The target is a DUF3489 domain-containing protein from Alphaproteobacteria.

Target sequence: MATSPNTAPKSSASPGSKLGQIIRLLQRTKGATIDDLVDATGWQPHSVRGAISGQLKKRHGLDVTATNDETRGRVYRLPKKAKTGGAK

Starting minibinder sequence: SAEKVEAALYALGDYYLELPDQGPLAQYILGINGYILEKMTEKEIEEILSLSDEEIKETFKKVAEKSEEFSSEIALRAIDIFADQIVSMLNQ

Predicted complex (target, then binder):
């Protein structure tokens, strides 16, 4: 059973898993759109949305945020909690 | 408590996430699983434990049917499979 840094879930989000791929993309400074996540996972949008809301936000308690970008549309991010914008 | 039902929901999601490949039906089950977790309050989830197997299945169907993404025939089949699997896990 893989253990990961405090920002990654435990077993189902191992580095080679689809959920792990989603987390890594969300942790990028630029975040990810649903289309980015669909491309990375090969999943349909409803599966990607379900993974964000059910697995990341609910199961693992991760603070996934979304902002509107004029060029990219809805951009999802997972803040690098202890190391990024949390100081303030 | 809600934790027992949530554990079943999480375990089912884990099962489908860890398959080597997710076909269309498995993807719908994952989507429904996440949608249920998003839409049901913790109180509603806790109340699942006081329902009959049939009532549990009906409750999940009603929640999933609120989404336009889950109205196709394959999605309806996925809802049935999802509900049966959760009920089976709760009865263990």
């Amino acid at each position: 059973m893989a253990t990961s840094p405090n920002t990654a879930p435990k077993s189902s989000a191992s580095p080679g898993s689809k959920l792990g791929q989603i987390i890594r993309l969300l942790q990028r400074t630029k975040g990810a759109t649903i289309d980015d996540l669909v491309d990375a996972t090969g999943w349909q949008p409803h599966s990607v949305r379900g993974a964000i809301s059910g697995q990341l936000k609910k199961r693992h308690g991760l603070d996934v945020t979304a902002t509107n970008d004029e060029t990219r549309g809805r951009v999802y991010r997972l803040p690098k909690k202890a190391k990024t914008g949390g100081a303030k | 408590s809600a934790e027992k039902v949530e554990a079943a929901l999480y375990a089912l999601g884990d099962y489908y996430l860890e398959l080597p490949d997710q076909g269309p039906l498995a993807q719908y089950i994952l989507g429904i699983n996440g949608y249920i977790l998003e839409k049901m309050t913790e109180k509603e989830i806790e109340e699942i434990l006081s329902l009959s197997d049939e009532e549990i299945k009906e409750t999940f169907k009603k929640v999933a049917e609120k989404s336009e993404e889950f109205s196709s025939e394959i999605a309806l089949r996925a809802i049935d499979i999802f509900a049966d699997q959760i009920v089976s896990m709760l009865n263990q």

All structures and changes in binding described here are computed predictions, and none has been checked by measurement.

The first variant carries I45Y, in helix 3 of the binder, where the isoleucine has no consistent contact with the target. Predicted affinity is higher than for the starting design, and this variant becomes the baseline on which further substitutions are made. The tyrosine forms no lasting contact either, so the interface does not explain the gain. An effect on the binder's own packing is possible.

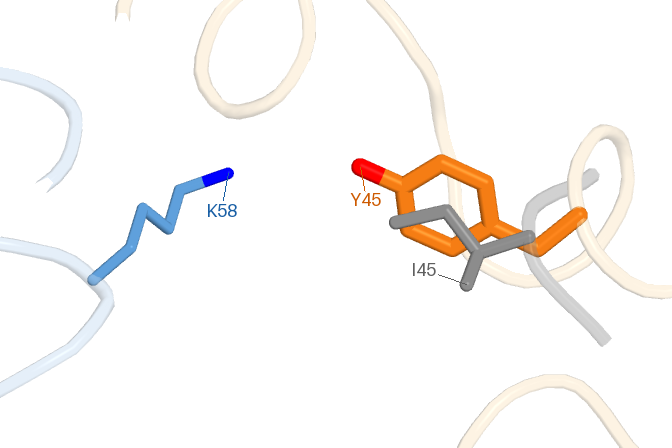
I45Y is shown with target K58, with the old side chain in gray, the new one in orange and the target in blue. In every panel, a dashed line is a polar contact in that particular model; some don't hold up in repeat predictions, and the text doesn't count them.

E18N replaces a glutamate in binder helix 1 that has no regular partner on the target. The variant has lower predicted affinity and is set aside. The asparagine grazes target P15 and G16, and binder Q27 gains a hydrogen bond to target S47. Neither change accounts for the decline, though removing a negative charge may carry a cost against a target this rich in basic residues.

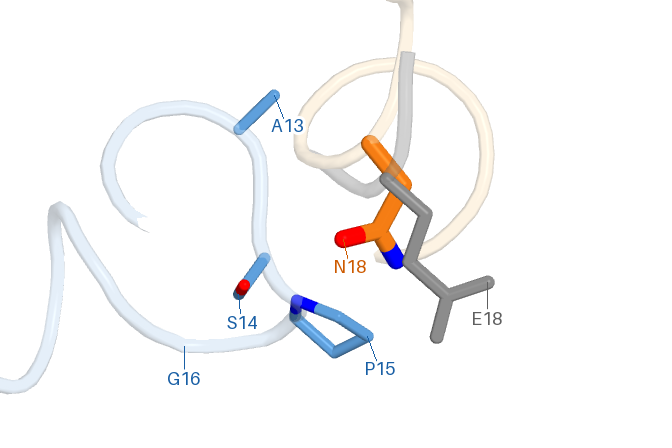
Binder substitution E18N is shown with target A13, S14, P15 and G16.

In Y28L+S50K, the helix 2 tyrosine being replaced rests against target H46, while the helix 3 serine makes no sustained contact. Predicted affinity is far lower, so the baseline stands. The variant cannot be placed reliably on the target, which leaves its new contacts unknown. Leucine may be a poor replacement for an aromatic ring beside a histidine, but the added lysine could also contribute.

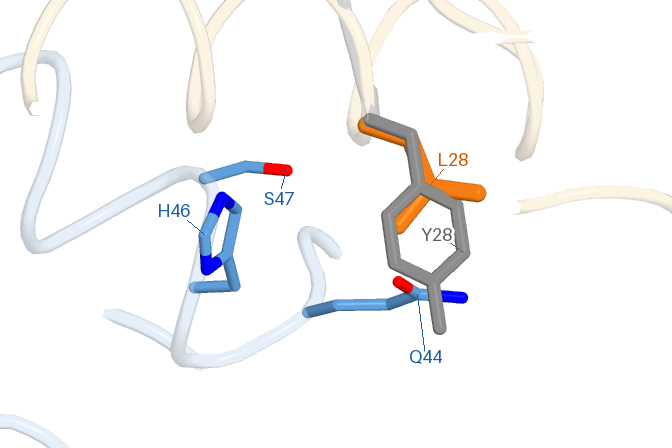
The binder's Y28L appears with Q44, H46 and S47 of the target.

Y10D puts an aspartate in helix 1, in place of a tyrosine that lies against target K58 and R59. The result is a much lower predicted affinity, and the tyrosine stays. No dependable binding arrangement emerges. An acid might seem a natural partner for two basic residues, but lysine and arginine also have long nonpolar stems. A ring can cover those stems, whereas a short carboxylate probably cannot.

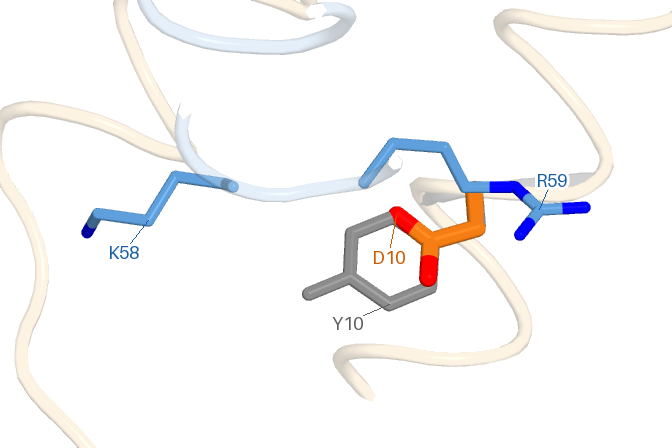
Y10D is overlaid on the earlier design's pose, with target K58 and R59 drawn.

The next variant is E6Y+G31A. Binder E6, in helix 1, has no stable target contact, and binder G31, in helix 2, just brushes target H46, S47 and G50. Predicted affinity falls far below the baseline, and neither substitution is kept. The binder's position on the target becomes uncertain. Glycine may let the helices approach so closely that even a methyl group is too much, although its effect cannot be separated from that of E6Y.

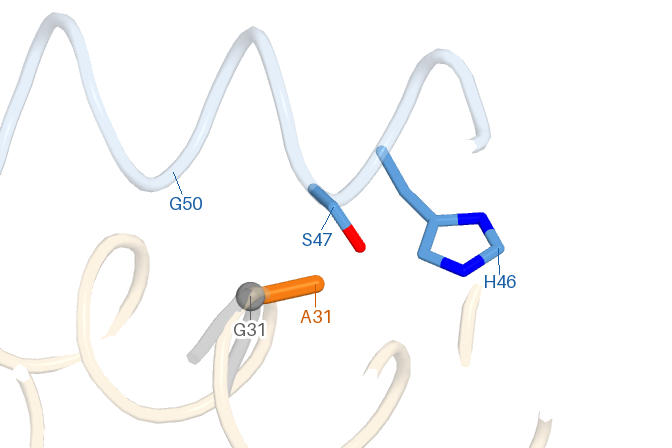
G31A on the binder is shown with target H46, S47 and G50.

Y10F+Y28R alters two binder tyrosines, the first lying along target K58 and R59 and the second against target H46. This pair gives much lower predicted affinity and is dropped. The modelled complex is too uncertain to read contacts from. Y10F removes only a hydroxyl, whereas Y28R trades a ring for a flexible positive side chain near a basic surface. Chemistry makes Y28R the likelier cause, but this variant alone cannot show it.

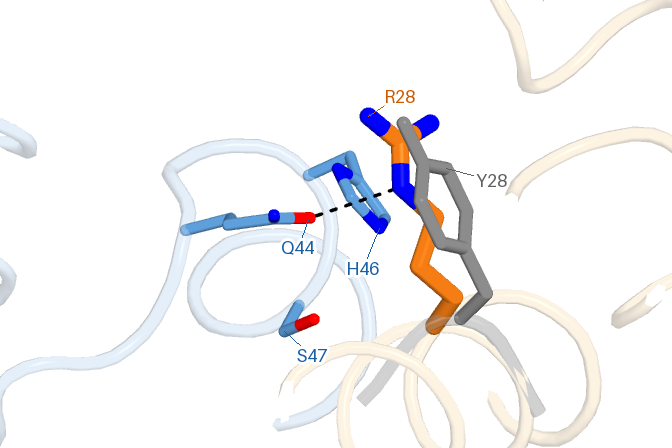
The view shows binder Y28R with target Q44, H46 and S47.

Q27W+L37D changes two sites along helix 2. Binder Q27 sits against target W43 and S47, hydrogen bonds to the backbone of target Q44, and uses its own backbone to bond to S47. Binder L37 covers target G54 and makes a backbone hydrogen bond to target K58. Predicted affinity is far lower with the pair, leaving the baseline in place. There is no trustworthy placement of this variant. Tryptophan may be too bulky for the glutamine's polar niche, and aspartate may bury a charge where leucine offered a nonpolar surface. Either could be enough.

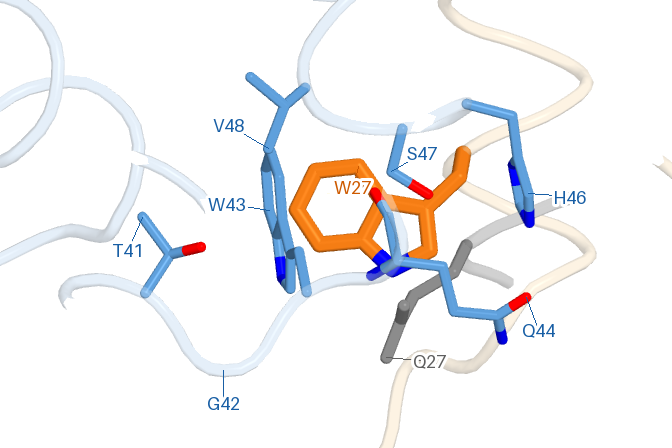
Q27W is superimposed on the earlier design's pose, with target T41, G42, W43, Q44, H46, S47 and V48.

Y10F+F82L combines a change to the tyrosine beside target K58 and R59 with one in helix 5, at a phenylalanine that has no persistent target contact. Predicted affinity is essentially unchanged, and the baseline is retained. Binder F10 lies against the same two target residues, and binder L82 stays out of the interface. Unless the two effects cancel, the ring at position 10 suffices without its hydroxyl. That also points more strongly to Y28R as the problem in Y10F+Y28R.

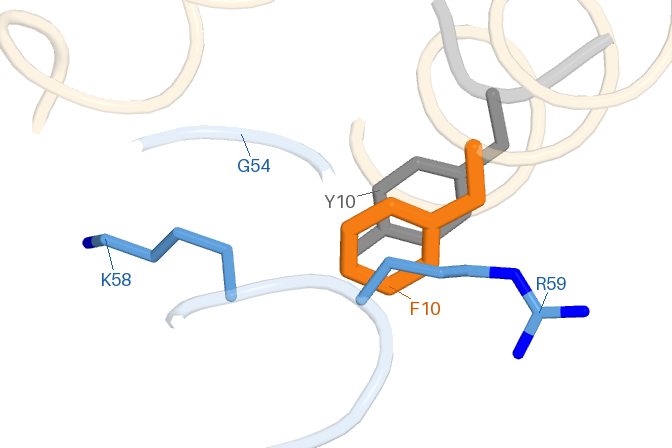
Binder Y10F is drawn with G54, K58 and R59 of the target.

E38K reverses the charge of a helix 2 residue that leans on target S53. Predicted affinity is much lower, so the glutamate remains. The variant has no well-defined position on the target. Losing a contact with serine seems too little to explain so large an effect, and repulsion between the new lysine and basic target residues such as K58 is a plausible addition.

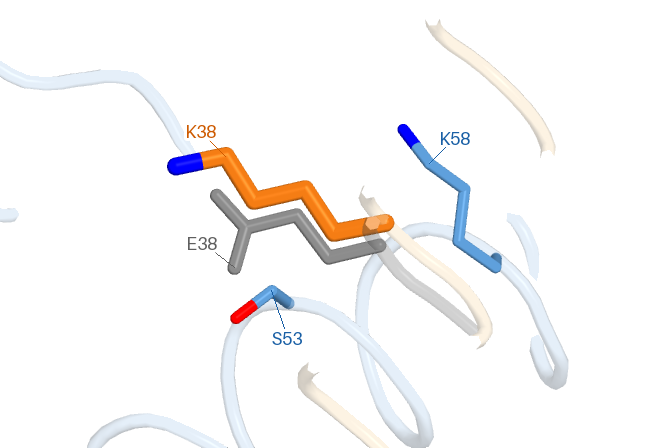
E38K on the binder appears with target S53 and K58.

L17V shortens a hydrophobic side chain in helix 1 that touches target W43 and Q55. Here predicted affinity is higher, and L17V joins I45Y in the baseline. The valine keeps both partners and also meets target L19. Elsewhere, binder Q27 loses its packing against target S47, and binder L37 loses its backbone hydrogen bond to target K58. The compact, branched side chain may fit this largely nonpolar patch well enough to outweigh those losses.

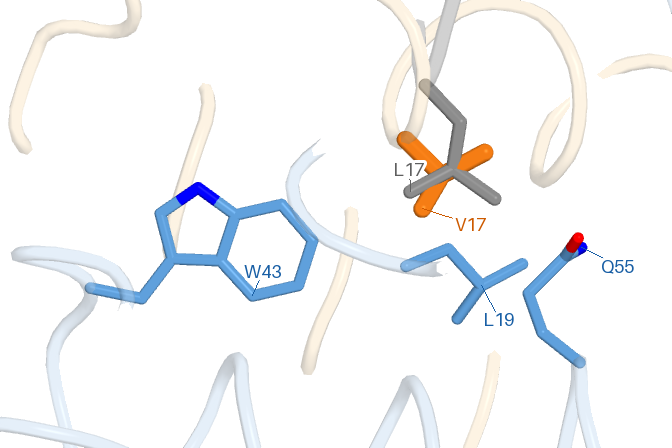
The binder's L17V is shown with target L19, W43 and Q55.

E18D keeps the charge but shortens a glutamate that, in the current baseline, skims target A13 and S17. The variant is about level with the baseline in predicted affinity and is not carried forward. The aspartate has no consistent target contact, which suggests that the glutamate's glancing contacts contribute little.

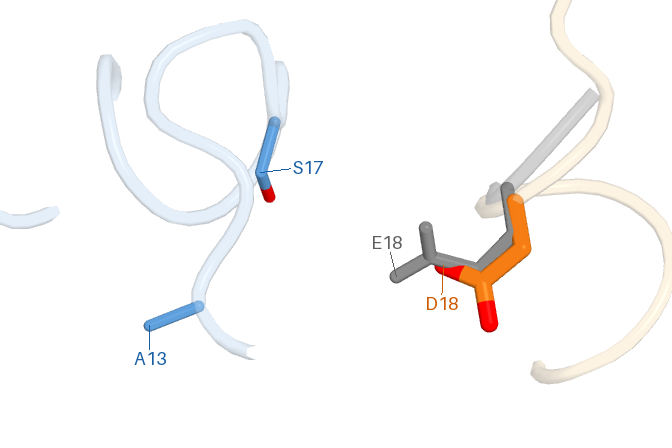
Binder E18D is drawn with target A13 and S17.

E18N+L30I changes that same peripheral glutamate along with a helix 2 leucine that rests on target W43. Predicted affinity comes out higher, and both substitutions enter the baseline. Binder I30 contacts target S47 as well as W43, binder Q27 regains its packing against S47, and binder N18 lightly touches target P15 and G16. Since E18N alone was unfavorable, a better fit of the isoleucine is the likelier source of the gain. However, that earlier comparison lacked L17V, and L30I is not tested alone.

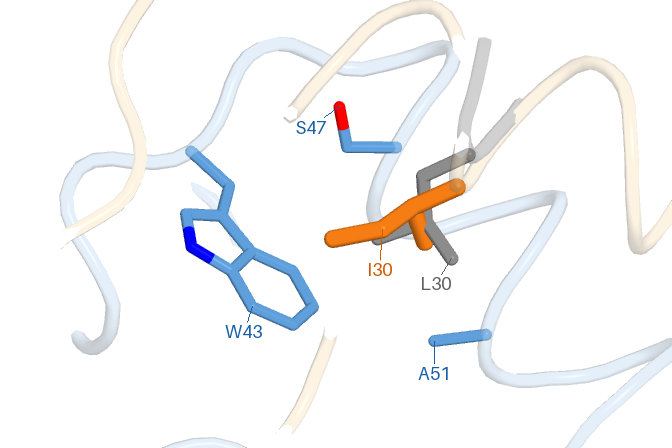
L30I on the binder is shown with target W43, S47 and A51.

Y10Q replaces the ring lying across target K58 and R59 with a flexible, neutral amide. Predicted affinity is far lower than for the baseline, which keeps its tyrosine. The glutamine still touches target R59 and forms a hydrogen bond to the backbone of target K58, but no longer packs against that lysine. Together with the aspartate and phenylalanine variants, this suggests that the site needs a broad aromatic face, for which a new hydrogen bond is no substitute.

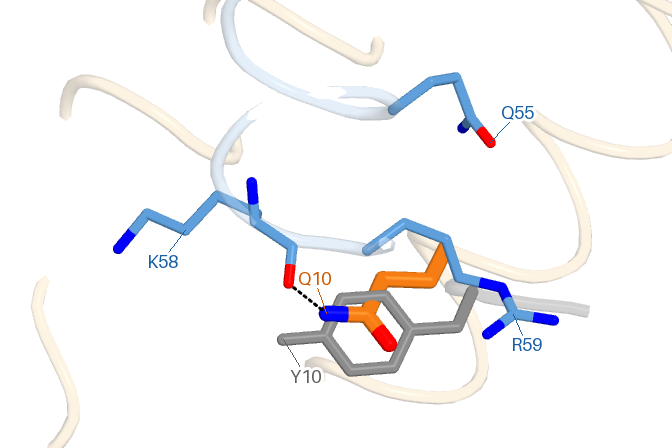
Binder Y10Q appears with target Q55, K58 and R59.

I30Q introduces a polar side chain where the isoleucine meets target W43 and S47. Lower predicted affinity follows, and the isoleucine is kept. The glutamine stays against W43 and hydrogen bonds to the backbone of S47. Binder Q27 trades its packing against S47 for a hydrogen bond, while binder Q22 loses both its hydrogen bond and its packing with W43. The added polar bonds probably fail to repay the poorer enclosure of the target's tryptophan.

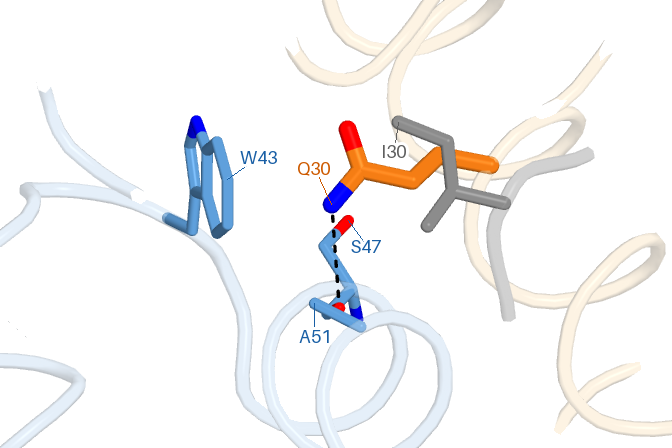
The view shows binder I30Q with target W43, S47 and A51.

D14L places a leucine in helix 1, where the aspartate forms a salt bridge with target R59. The variant's predicted affinity is much lower, and the baseline is unchanged. The leucine touches target S12 instead. Binder N18 picks up contacts with target A13 and S14, and binder Y10 gains a backbone hydrogen bond to target Q55. Meanwhile, binder G34 and E38 lose their interactions with target S53, and binder E69 stops packing against target H46. Such widespread changes suggest that the salt bridge helps hold the whole binder in register.

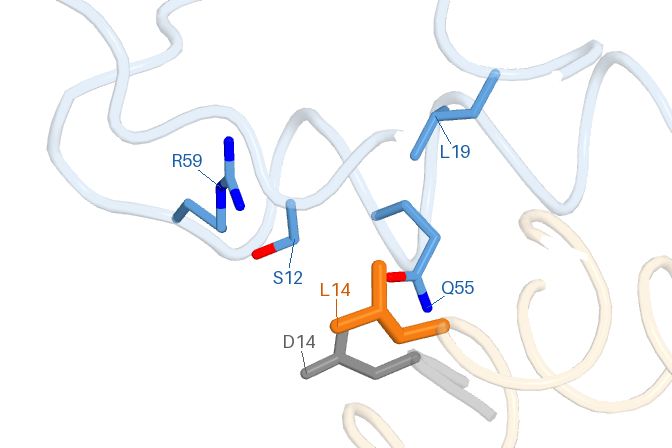
D14L on the binder is drawn with target S12, L19, Q55 and R59.

Y10W+V17W enlarges two helix 1 residues, the tyrosine against target K58 and R59 and the valine against target L19, W43 and Q55. Predicted affinity is far lower, and neither substitution is adopted. No reliable bound arrangement is found. Crowding at binder position 17 would fit the preference for valine over leucine, but the larger ring at position 10 may also interfere.

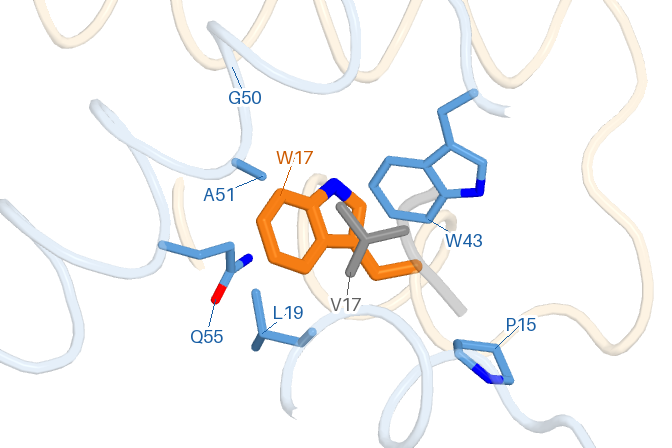
Binder V17W is shown with target P15, L19, W43, G50, A51 and Q55.

The best design overall is L17V+E18N+L30I+I45Y. Its predicted affinity is far higher than that of the starting design, and its interface is modelled with confidence.

Final sequence: SAEKVEAALYALGDYYVNLPDQGPLAQYIIGINGYILEKMTEKEYEEILSLSDEEIKETFKKVAEKSEEFSSEIALRAIDIFADQIVSMLNQ

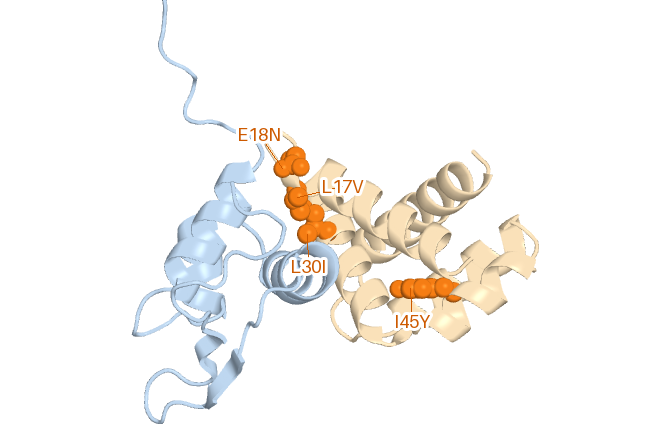
The whole final complex is shown with the target in pale blue, the binder in pale orange and the side chains that differ from the start as orange spheres.

The predictions favor a binder that surrounds target W43 with compact hydrophobic side chains. Valine at binder position 17 and isoleucine at 30 fill this role, supported by binder Q22 and Q27, which combine packing with hydrogen bonds. At target K58 and R59, the favored partners are tyrosine or phenylalanine at binder position 10 and a salt-bridging aspartate at 14. Binder E38, beside target S53, is also best kept.

The case for binder Q27, Y28, G31 and L37 is less direct, because each is changed only alongside another substitution. The cautious choice is to keep the amide at 27, the ring at 28 against target H46, the glycine at 31 and the nonpolar side chain at 37 over target G54. Binder G34 bonds through its backbone to target S53, binder E69 and F70 contact target H46, and E69 also forms a salt bridge with target R49, but these positions are not varied. Binder Y45 is favored for reasons the contacts do not reveal.

The predictions argue against polar replacements at binder positions 10 and 30, even when they add hydrogen bonds, and against removing the acid at 14 or reversing the charge at 38. Added bulk at closely fitted sites also appears unfavorable, although that evidence comes only from paired substitutions.